Mutating a minibinder against a DUF3846 domain-containing protein

The target was a DUF3846 domain-containing protein from Virgibacillus.

Target sequence: MEKTKTVRVLMVKFNLETKQFETEVIELENDLAYNLADYRKIIDCNMIDIVTLSEDVCIIIDDEGLLVSGNPVLEIKTEHGHKLQLAGTLIFAGNEQTDEGDELTSLETGKCLELLSNLKIRVIGVTN

Starting binder sequence: DELVERVYREVDEEYGEELVGQPSLETMRKIFSEALRRTGDEDKAMEVFLRLVNKYSFPDLNQ

Co-folded model of the target and the binder:
């Protein structure tokens, strides 16, 4: 009687009209092989990409986000000094490596706070 | 939600400037715990907390 397929993720987007970041913790169905629709709906895209941020955190984005006109381009600096340039809405999720492959996991409250304390995000442009 | 609005304002007034820039994890845990104490609900506490993070931890990105 558990909600075993729901994961808690952190959504971050930049609102070009208000010039403000908007963040939200949301619960999504955790079945990438069979239920990517929730991620595509939230991001508003046809195809997602999953980008590694660290050993246990990944970022889900619009695979074609740089091709979307008027989309903010965000630079993300990791704790190891890597820079990522990603367009549009970002969904941060946990990632667990298992013997059978990687799977998305929830960002529990403590992990979410850890992520927010270490992560730097800035707007570097807008797509044409 | 009137509770979220009230707790947001109270925590903002008392703790908000501690969130400027890149606050430490200990600072974030402290402020989240205070929001949780005042709301009694983890989801509402996170809502309060994220509004504060948006206000203080991202202002350098709005330049």
């Amino acid at each position: 009687m558990e909600k075993t397929k729901t994961v808690r993720v952190l959504m971050v987007k930049f609102n070009l009209e208000t010039k403000q970041f908007e963040t939200e913790v949301i619960e999504l169905e955790n079945d990438l092989a069979y239920n990517l629709a929730d991620y595509r709906k939230i991001i508003d895209c046809n195809m997602i990409d999953i980008v590694t941020l660290s050993e246990d955190v990944c970022i889900i984005i619009d695979d074609e986000g740089l091709l979307v006109s008027g989309n903010p381009v965000l630079e993300i600096k990791t704790e190891h000094g890597h820079k990522l340039q990603l367009a549009g809405t970002l969904i941060f999720a946990g990632n667990e490596q298992t013997d059978e492959g990687d799977e998305l996991t929830s960002l529990e409250t403590g992990k979410c706070l850890e992520l927010l304390s270490n992560l730097k995000i800035r707007v570097i442009g807008v797509t044409n | 939600d009137e509770l979220v609005e009230r707790v947001y304002r109270e925590v903002d007034e008392e703790y908000g400037e501690e969130l400027v820039g890149q606050p430490s994890l200990e600072t974030m845990r402290k402020i989240f715990s205070e929001a949780l104490r005042r709301t009694g609900d983890e989801d509402k506490a996170m809502e309060v907390f994220l509004r504060l993070v948006n206000k203080y931890s991202f202002p350098d990105l709005n330049q």

All structures and outcomes here were computed rather than measured, with each mutation's effect inferred from a predicted complex.

F49A in the binder gave looser predicted binding than the starting design. F49, in the binder's third helix, had rested against target L113, and alanine made no lasting contact. Binder M28 and M46 picked up contacts with L113, and M46 with target C112, but these apparently did not make up for the missing ring.

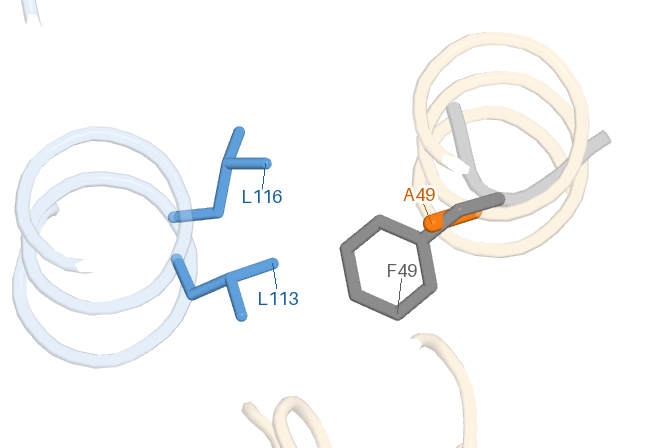
F49A near target L113 and L116, with the old side chain gray, the new one orange and target residues blue. Throughout, dashed lines are the polar contacts of just the one model drawn; a bond that most other predictions lack is treated as absent in the text.

The L61N variant's predicted grip was tighter than before. In the binder's C-terminal loop, leucine had lain against target F21 and I121. Asparagine gave up I121, kept F21, added Q20 and hydrogen-bonded to the F21 backbone. A small amide probably suited the exposed backbone of this strand better than a hydrocarbon did. This design became the incumbent.

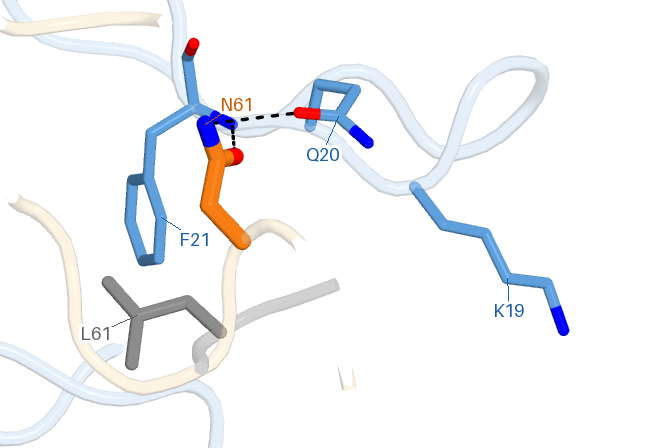
L61N with target K19, Q20 and F21, the old binder laid onto the new pose.

The binder with S57Q was predicted to underperform the incumbent. Neither side chain at this third-helix position held a steady target contact. Farther away, binder Q22 lost its hydrogen bonds to the backbone of target L116 and L119 and its packing against S117. The effect looked indirect, and the contacts did not reveal how it arose.

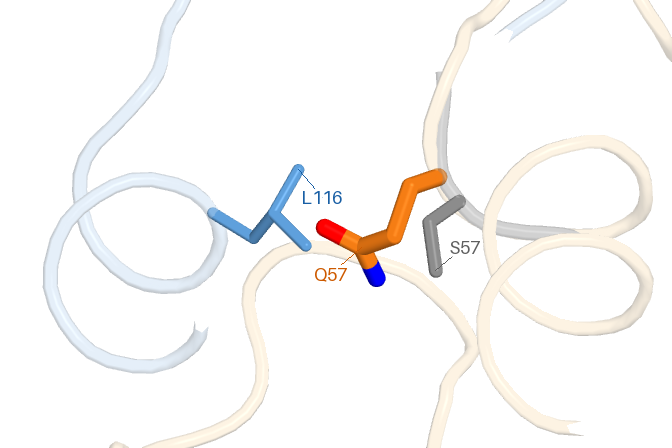
S57Q with target L116.

With L25Q in place, the modelled binder appeared to fall short of the incumbent. L25, in the second helix, had touched both L113 and E114 on the target's helix, whereas glutamine kept only E114. A polar amide was presumably a poor replacement for leucine against the greasy L113 side chain.

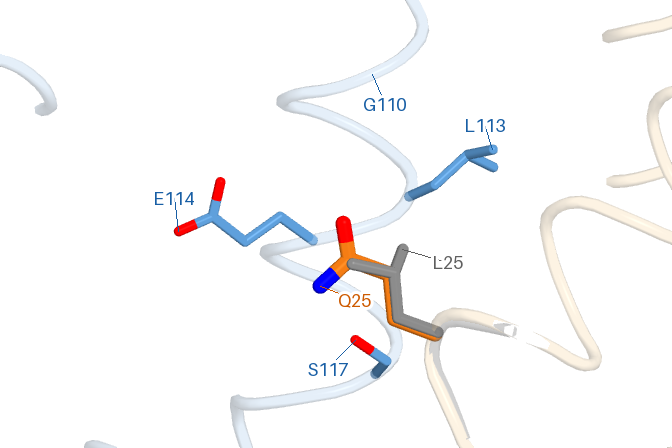
L25Q with target G110, L113, E114 and S117.

N54D made the binder stickier toward the target in the prediction. Both residues, in the third helix, packed against target E22 and T23 and hydrogen-bonded to T23, including its backbone. A carboxylate can be a stronger acceptor than an amide, but the unchanged contacts left the gain unexplained. D54 joined N61 in the incumbent.

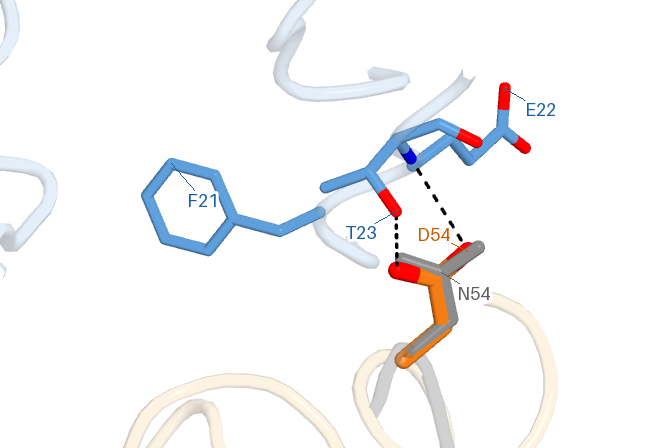
N54D with target F21, E22 and T23.

F49R and N61K together produced far looser predicted binding. The complex could not be modelled reliably, so there were no new contacts to read. The pair put long, positive side chains in place of the ring against target L113 and the amide bonded to the backbone of target F21, and this design alone could not apportion the damage.

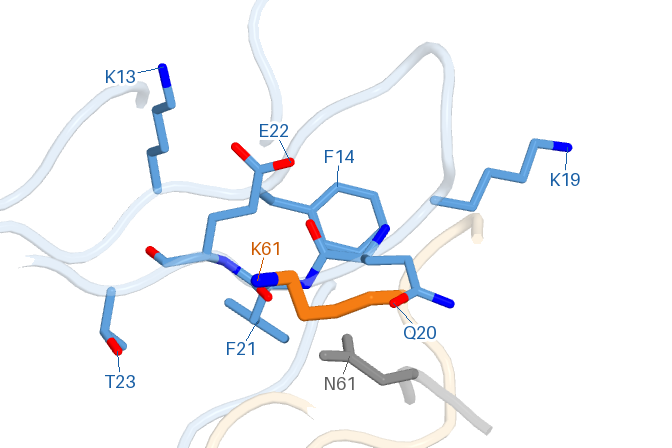
N61K with target K13, F14 and K19 through T23, the variant laid onto the earlier pose.

The L50Y variant's computed hold on the target was much weaker than before. L50 had reached from the third helix onto the target's sheet, touching L10, T23, E24 and V25. With tyrosine, no trustworthy binding mode emerged. Its larger, rigid ring and hydroxyl probably did not fit a site that suited leucine's shape.

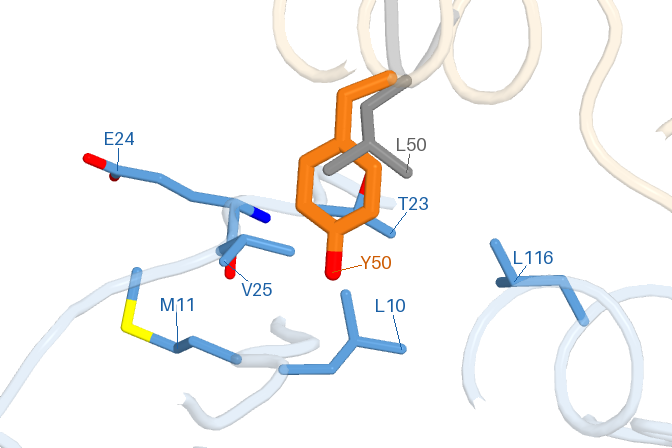
L50Y with target L10, T23, E24, V25 and L116, the variant laid onto the earlier pose.

The binder carrying F32V was predicted to trail the incumbent by a wide margin. F32, in the second helix, had covered target T109 and L113, and the valine variant had no dependable docked position. Since valine is also nonpolar, the phenyl ring's size and reach seemed to matter as well as its hydrophobicity.

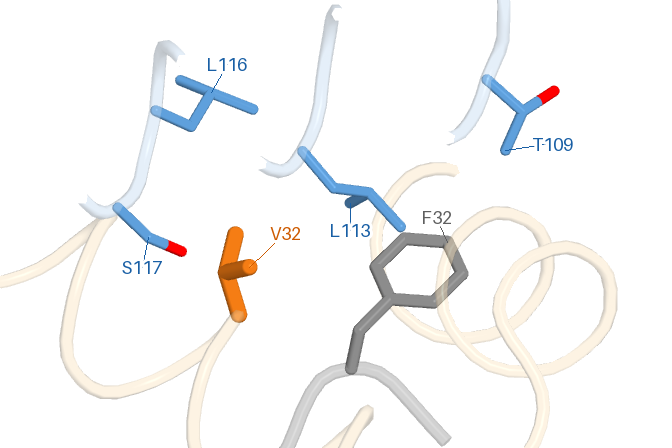
F32V with target T109, L113, L116 and S117.

With L50H, the binder appeared far weaker than the incumbent in the model. Its placement on the target again became uncertain. Histidine is flat and polar, and burying its nitrogens against target L10 and V25 would likely be costly where leucine had packed without needing hydrogen-bond partners.

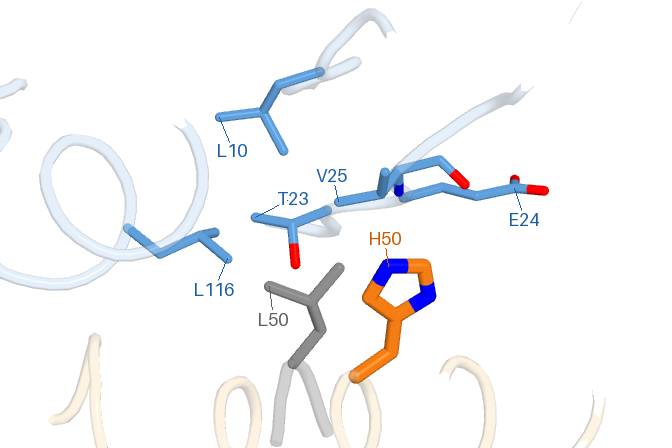
L50H with target L10, T23, E24, V25 and L116.

Q22R lowered the binder's predicted affinity. From the loop before the second helix, Q22 had packed against target S117 and hydrogen-bonded to the backbone of S117 and L119. Arginine bonded to the backbone of L116 and L119 but let go of S117, while binder N61 lost its contact with target Q20 and its bond to F21. Glutamine's shorter amide seemed the better fit at the end of the target's helix.

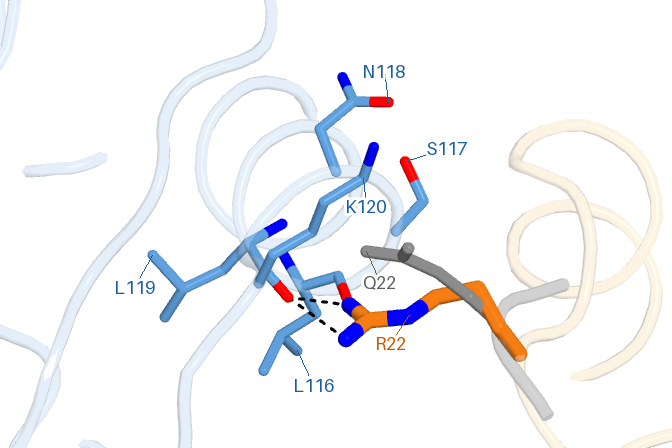
Q22R with target L116, S117, N118, L119 and K120.

D54E and D60E together yielded tighter predicted binding than the incumbent. E54 retained the aspartate's contacts with target E22 and T23. In the C-terminal loop, E60 kept the packing on target F21 and the hydrogen bond to the V123 backbone, and also reached F14 and R122. Its extra methylene may have helped by covering more surface and bringing the acid near that arginine, but neither mutation was tested alone. Both were carried forward.

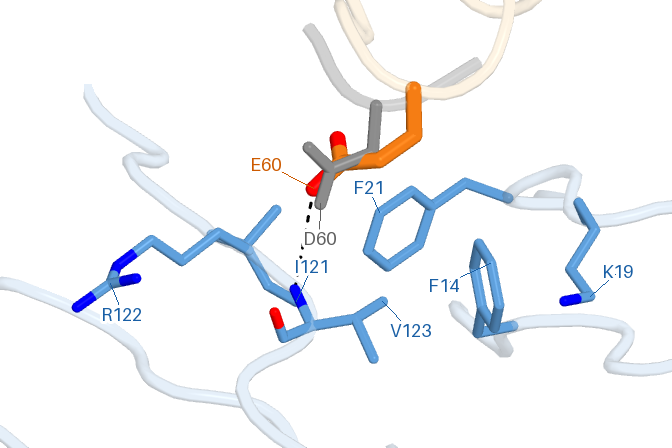
D60E with target F14, K19, F21, I121, R122 and V123.

The E54W variant's predicted grip was far looser than before. Tryptophan touched target V12, F21 and T23 and still made a hydrogen bond to T23, but it lost E22 and the bond to the T23 backbone. Binder F58 also came away from T23. Added nonpolar bulk apparently could not replace the backbone bond that asparagine, aspartate and glutamate had all made.

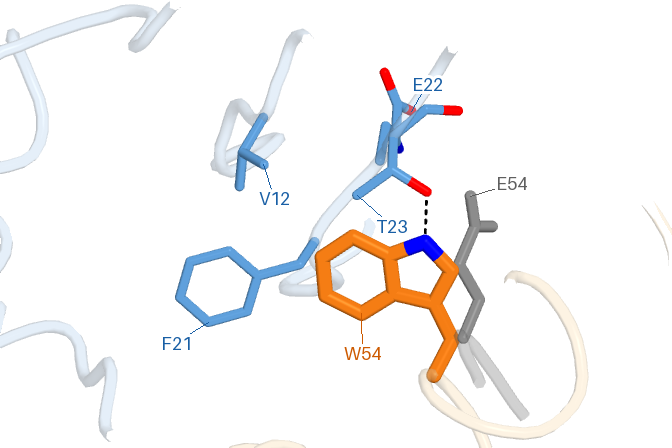
E54W with target V12, F21, E22 and T23.

The binder with E60R was computed to bind less well than the incumbent. Arginine kept none of the glutamate's contacts with target F14, F21, R122 and V123, and neighboring binder N61 lost hold of target Q20 and F21. Reversing the charge beside R122 plausibly pushed this part of the loop away.

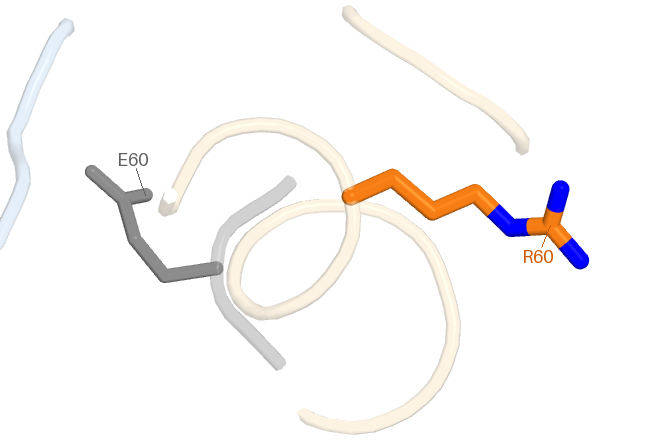
E60R with the old binder laid onto the new pose and no target residue close enough to draw.

With P23N and N61Q, the modelled binder fell well behind the incumbent. Binder P23 had only grazed target S117. Its replacement hydrogen-bonded to target Q20 as the binder shifted position, while Q61 found no stable contact. Binder Q22 lost its bonds to the backbone of target S117 and L119, and binder L25 left target E114. Removing proline's rigidity or lengthening the amide at 61 could each have contributed.

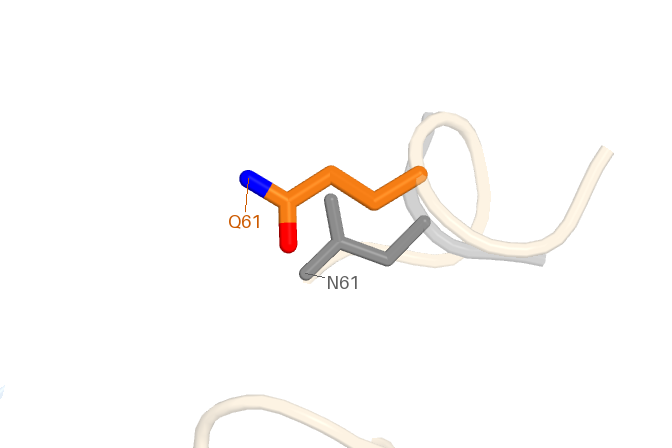
N61Q with the old binder laid onto the new pose and no target residue near enough to show.

F49R by itself rendered the binder much less sticky in the prediction. No credible complex formed once a charged group replaced the ring against target L113. Together with the milder loss from alanine, this suggested that the site wanted a large nonpolar residue and tolerated a gap better than arginine. It also meant N61K was not needed to explain the earlier paired result.

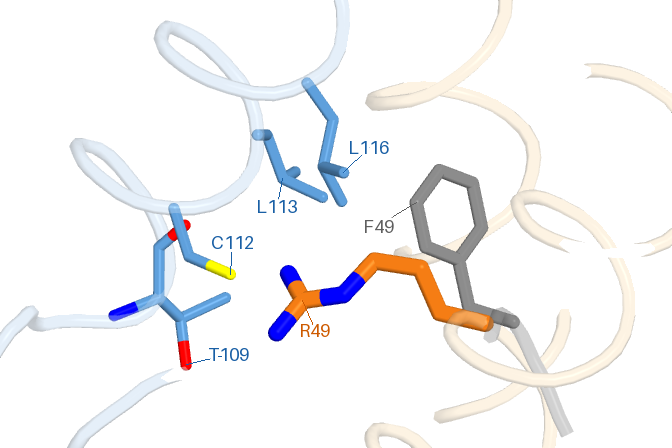
F49R with target T109, C112, L113 and L116, the variant laid onto the earlier pose.

F32D gave much looser computed binding than the incumbent. As with valine, the binder could not be placed with any assurance. Aspartate likewise lacked the ring's reach toward target T109 and L113, and probably added the cost of a charge on a nonpolar patch.

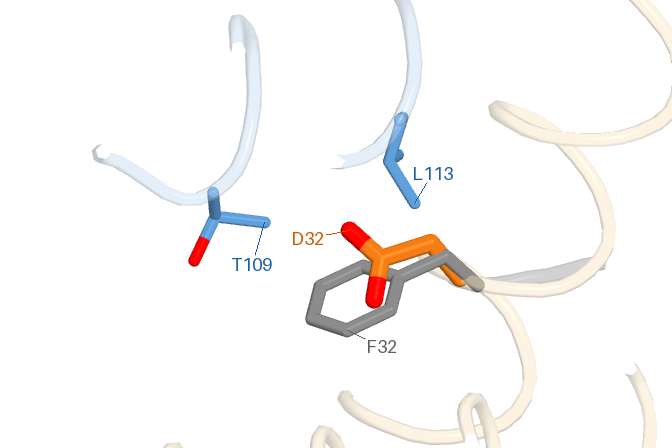
F32D with target T109 and L113, the variant laid onto the earlier pose.

The L50A variant's modelled hold was far weaker than before. Alanine gave up leucine's packing on the sheet, instead touching target L116 and making a backbone hydrogen bond to T23. Binder F49 and V53 also met L116, and binder E42 packed on target T109. However, binder Q22 lost its bonds to target S117 and L119, and binder L25 left L113. The interface seemed to rearrange around the gap, so a smaller residue served no better than the rings had.

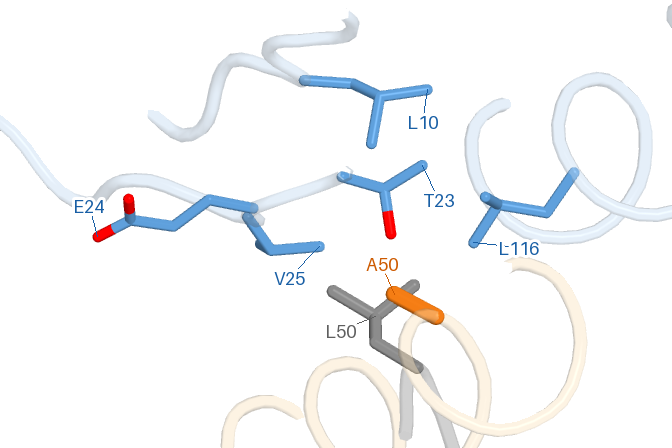
L50A with target L10, T23, E24, V25 and L116.

The binder with L50H and E54N was predicted to underperform the incumbent badly. No reliable arrangement showed what became of the contacts along target E22 to V25. L50H had already done comparable harm alone, so the result said little about restoring asparagine at binder position 54.

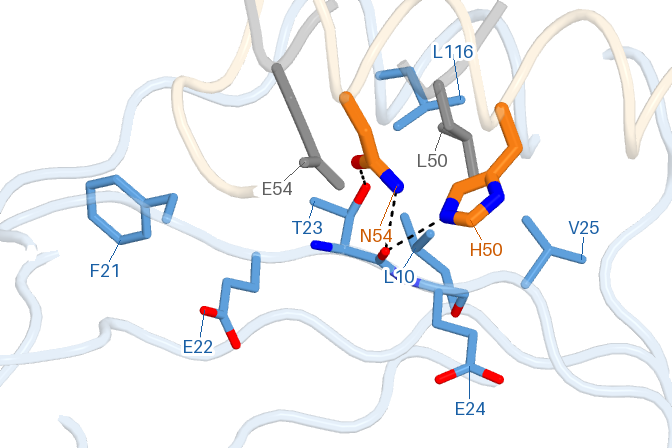
L50H and E54N with target L10, F21 through V25, and L116.

With M28Y and D43N in place, the binder appeared to roughly match the incumbent in predicted binding. In the second helix, tyrosine packed against target L116 and S117 as methionine had. In the third, asparagine reduced the salt bridge with target R8 to a glancing contact. Both changes may have been tolerated, or one may have offset the other. Neither was kept.

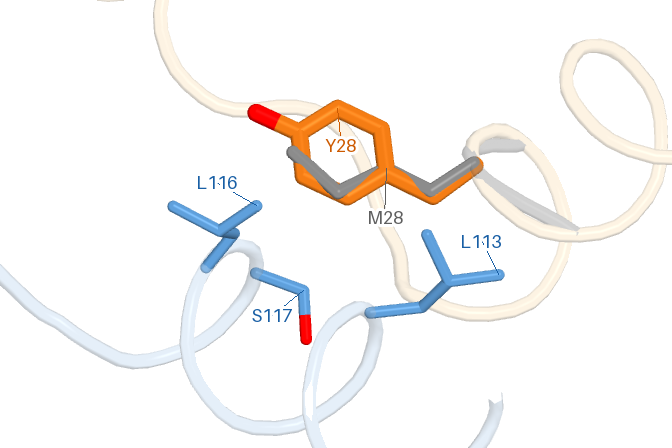
M28Y with target L113, L116 and S117.

The best design overall carried N54E, D60E and L61N. It was predicted to bind far better than the start, with a confidently modelled interface.

Final binder sequence: DELVERVYREVDEEYGEELVGQPSLETMRKIFSEALRRTGDEDKAMEVFLRLVEKYSFPENNQ

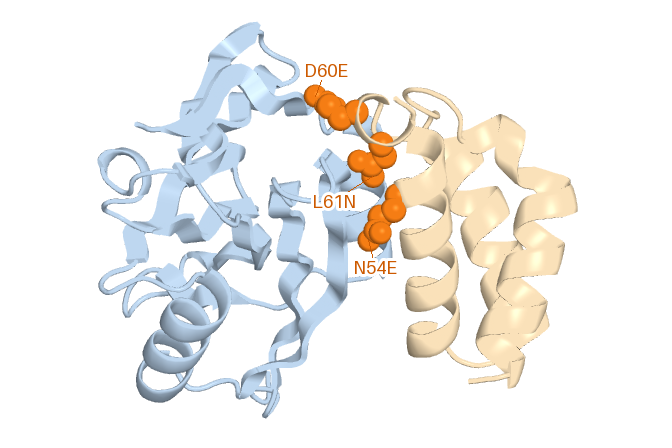
The final complex, target pale blue and binder pale orange, with the side chains changed from the start as orange spheres.

For this target, the predictions favored a closely fitted nonpolar center: binder L25, F32 and F49 against target L113, and binder L50 on the sheet around target L10 and V25. Smaller, polar or charged replacements there were predicted to weaken binding, as were rings at 50. Binder M46 and F58 added packing but were never varied, while position 28 accepted tyrosine alongside D43N.

Around that center, the predictions favored polar side chains able to bond to the target's backbone: binder Q22 at target L116, S117 and L119, an acid at 54 for target T23, an acid at 60 for target V123 beside R122, and asparagine at 61 for target F21. They argued against arginine at 22 or 60, tryptophan at 54 and glutamine at 57, even though that last position made no steady contact with the target.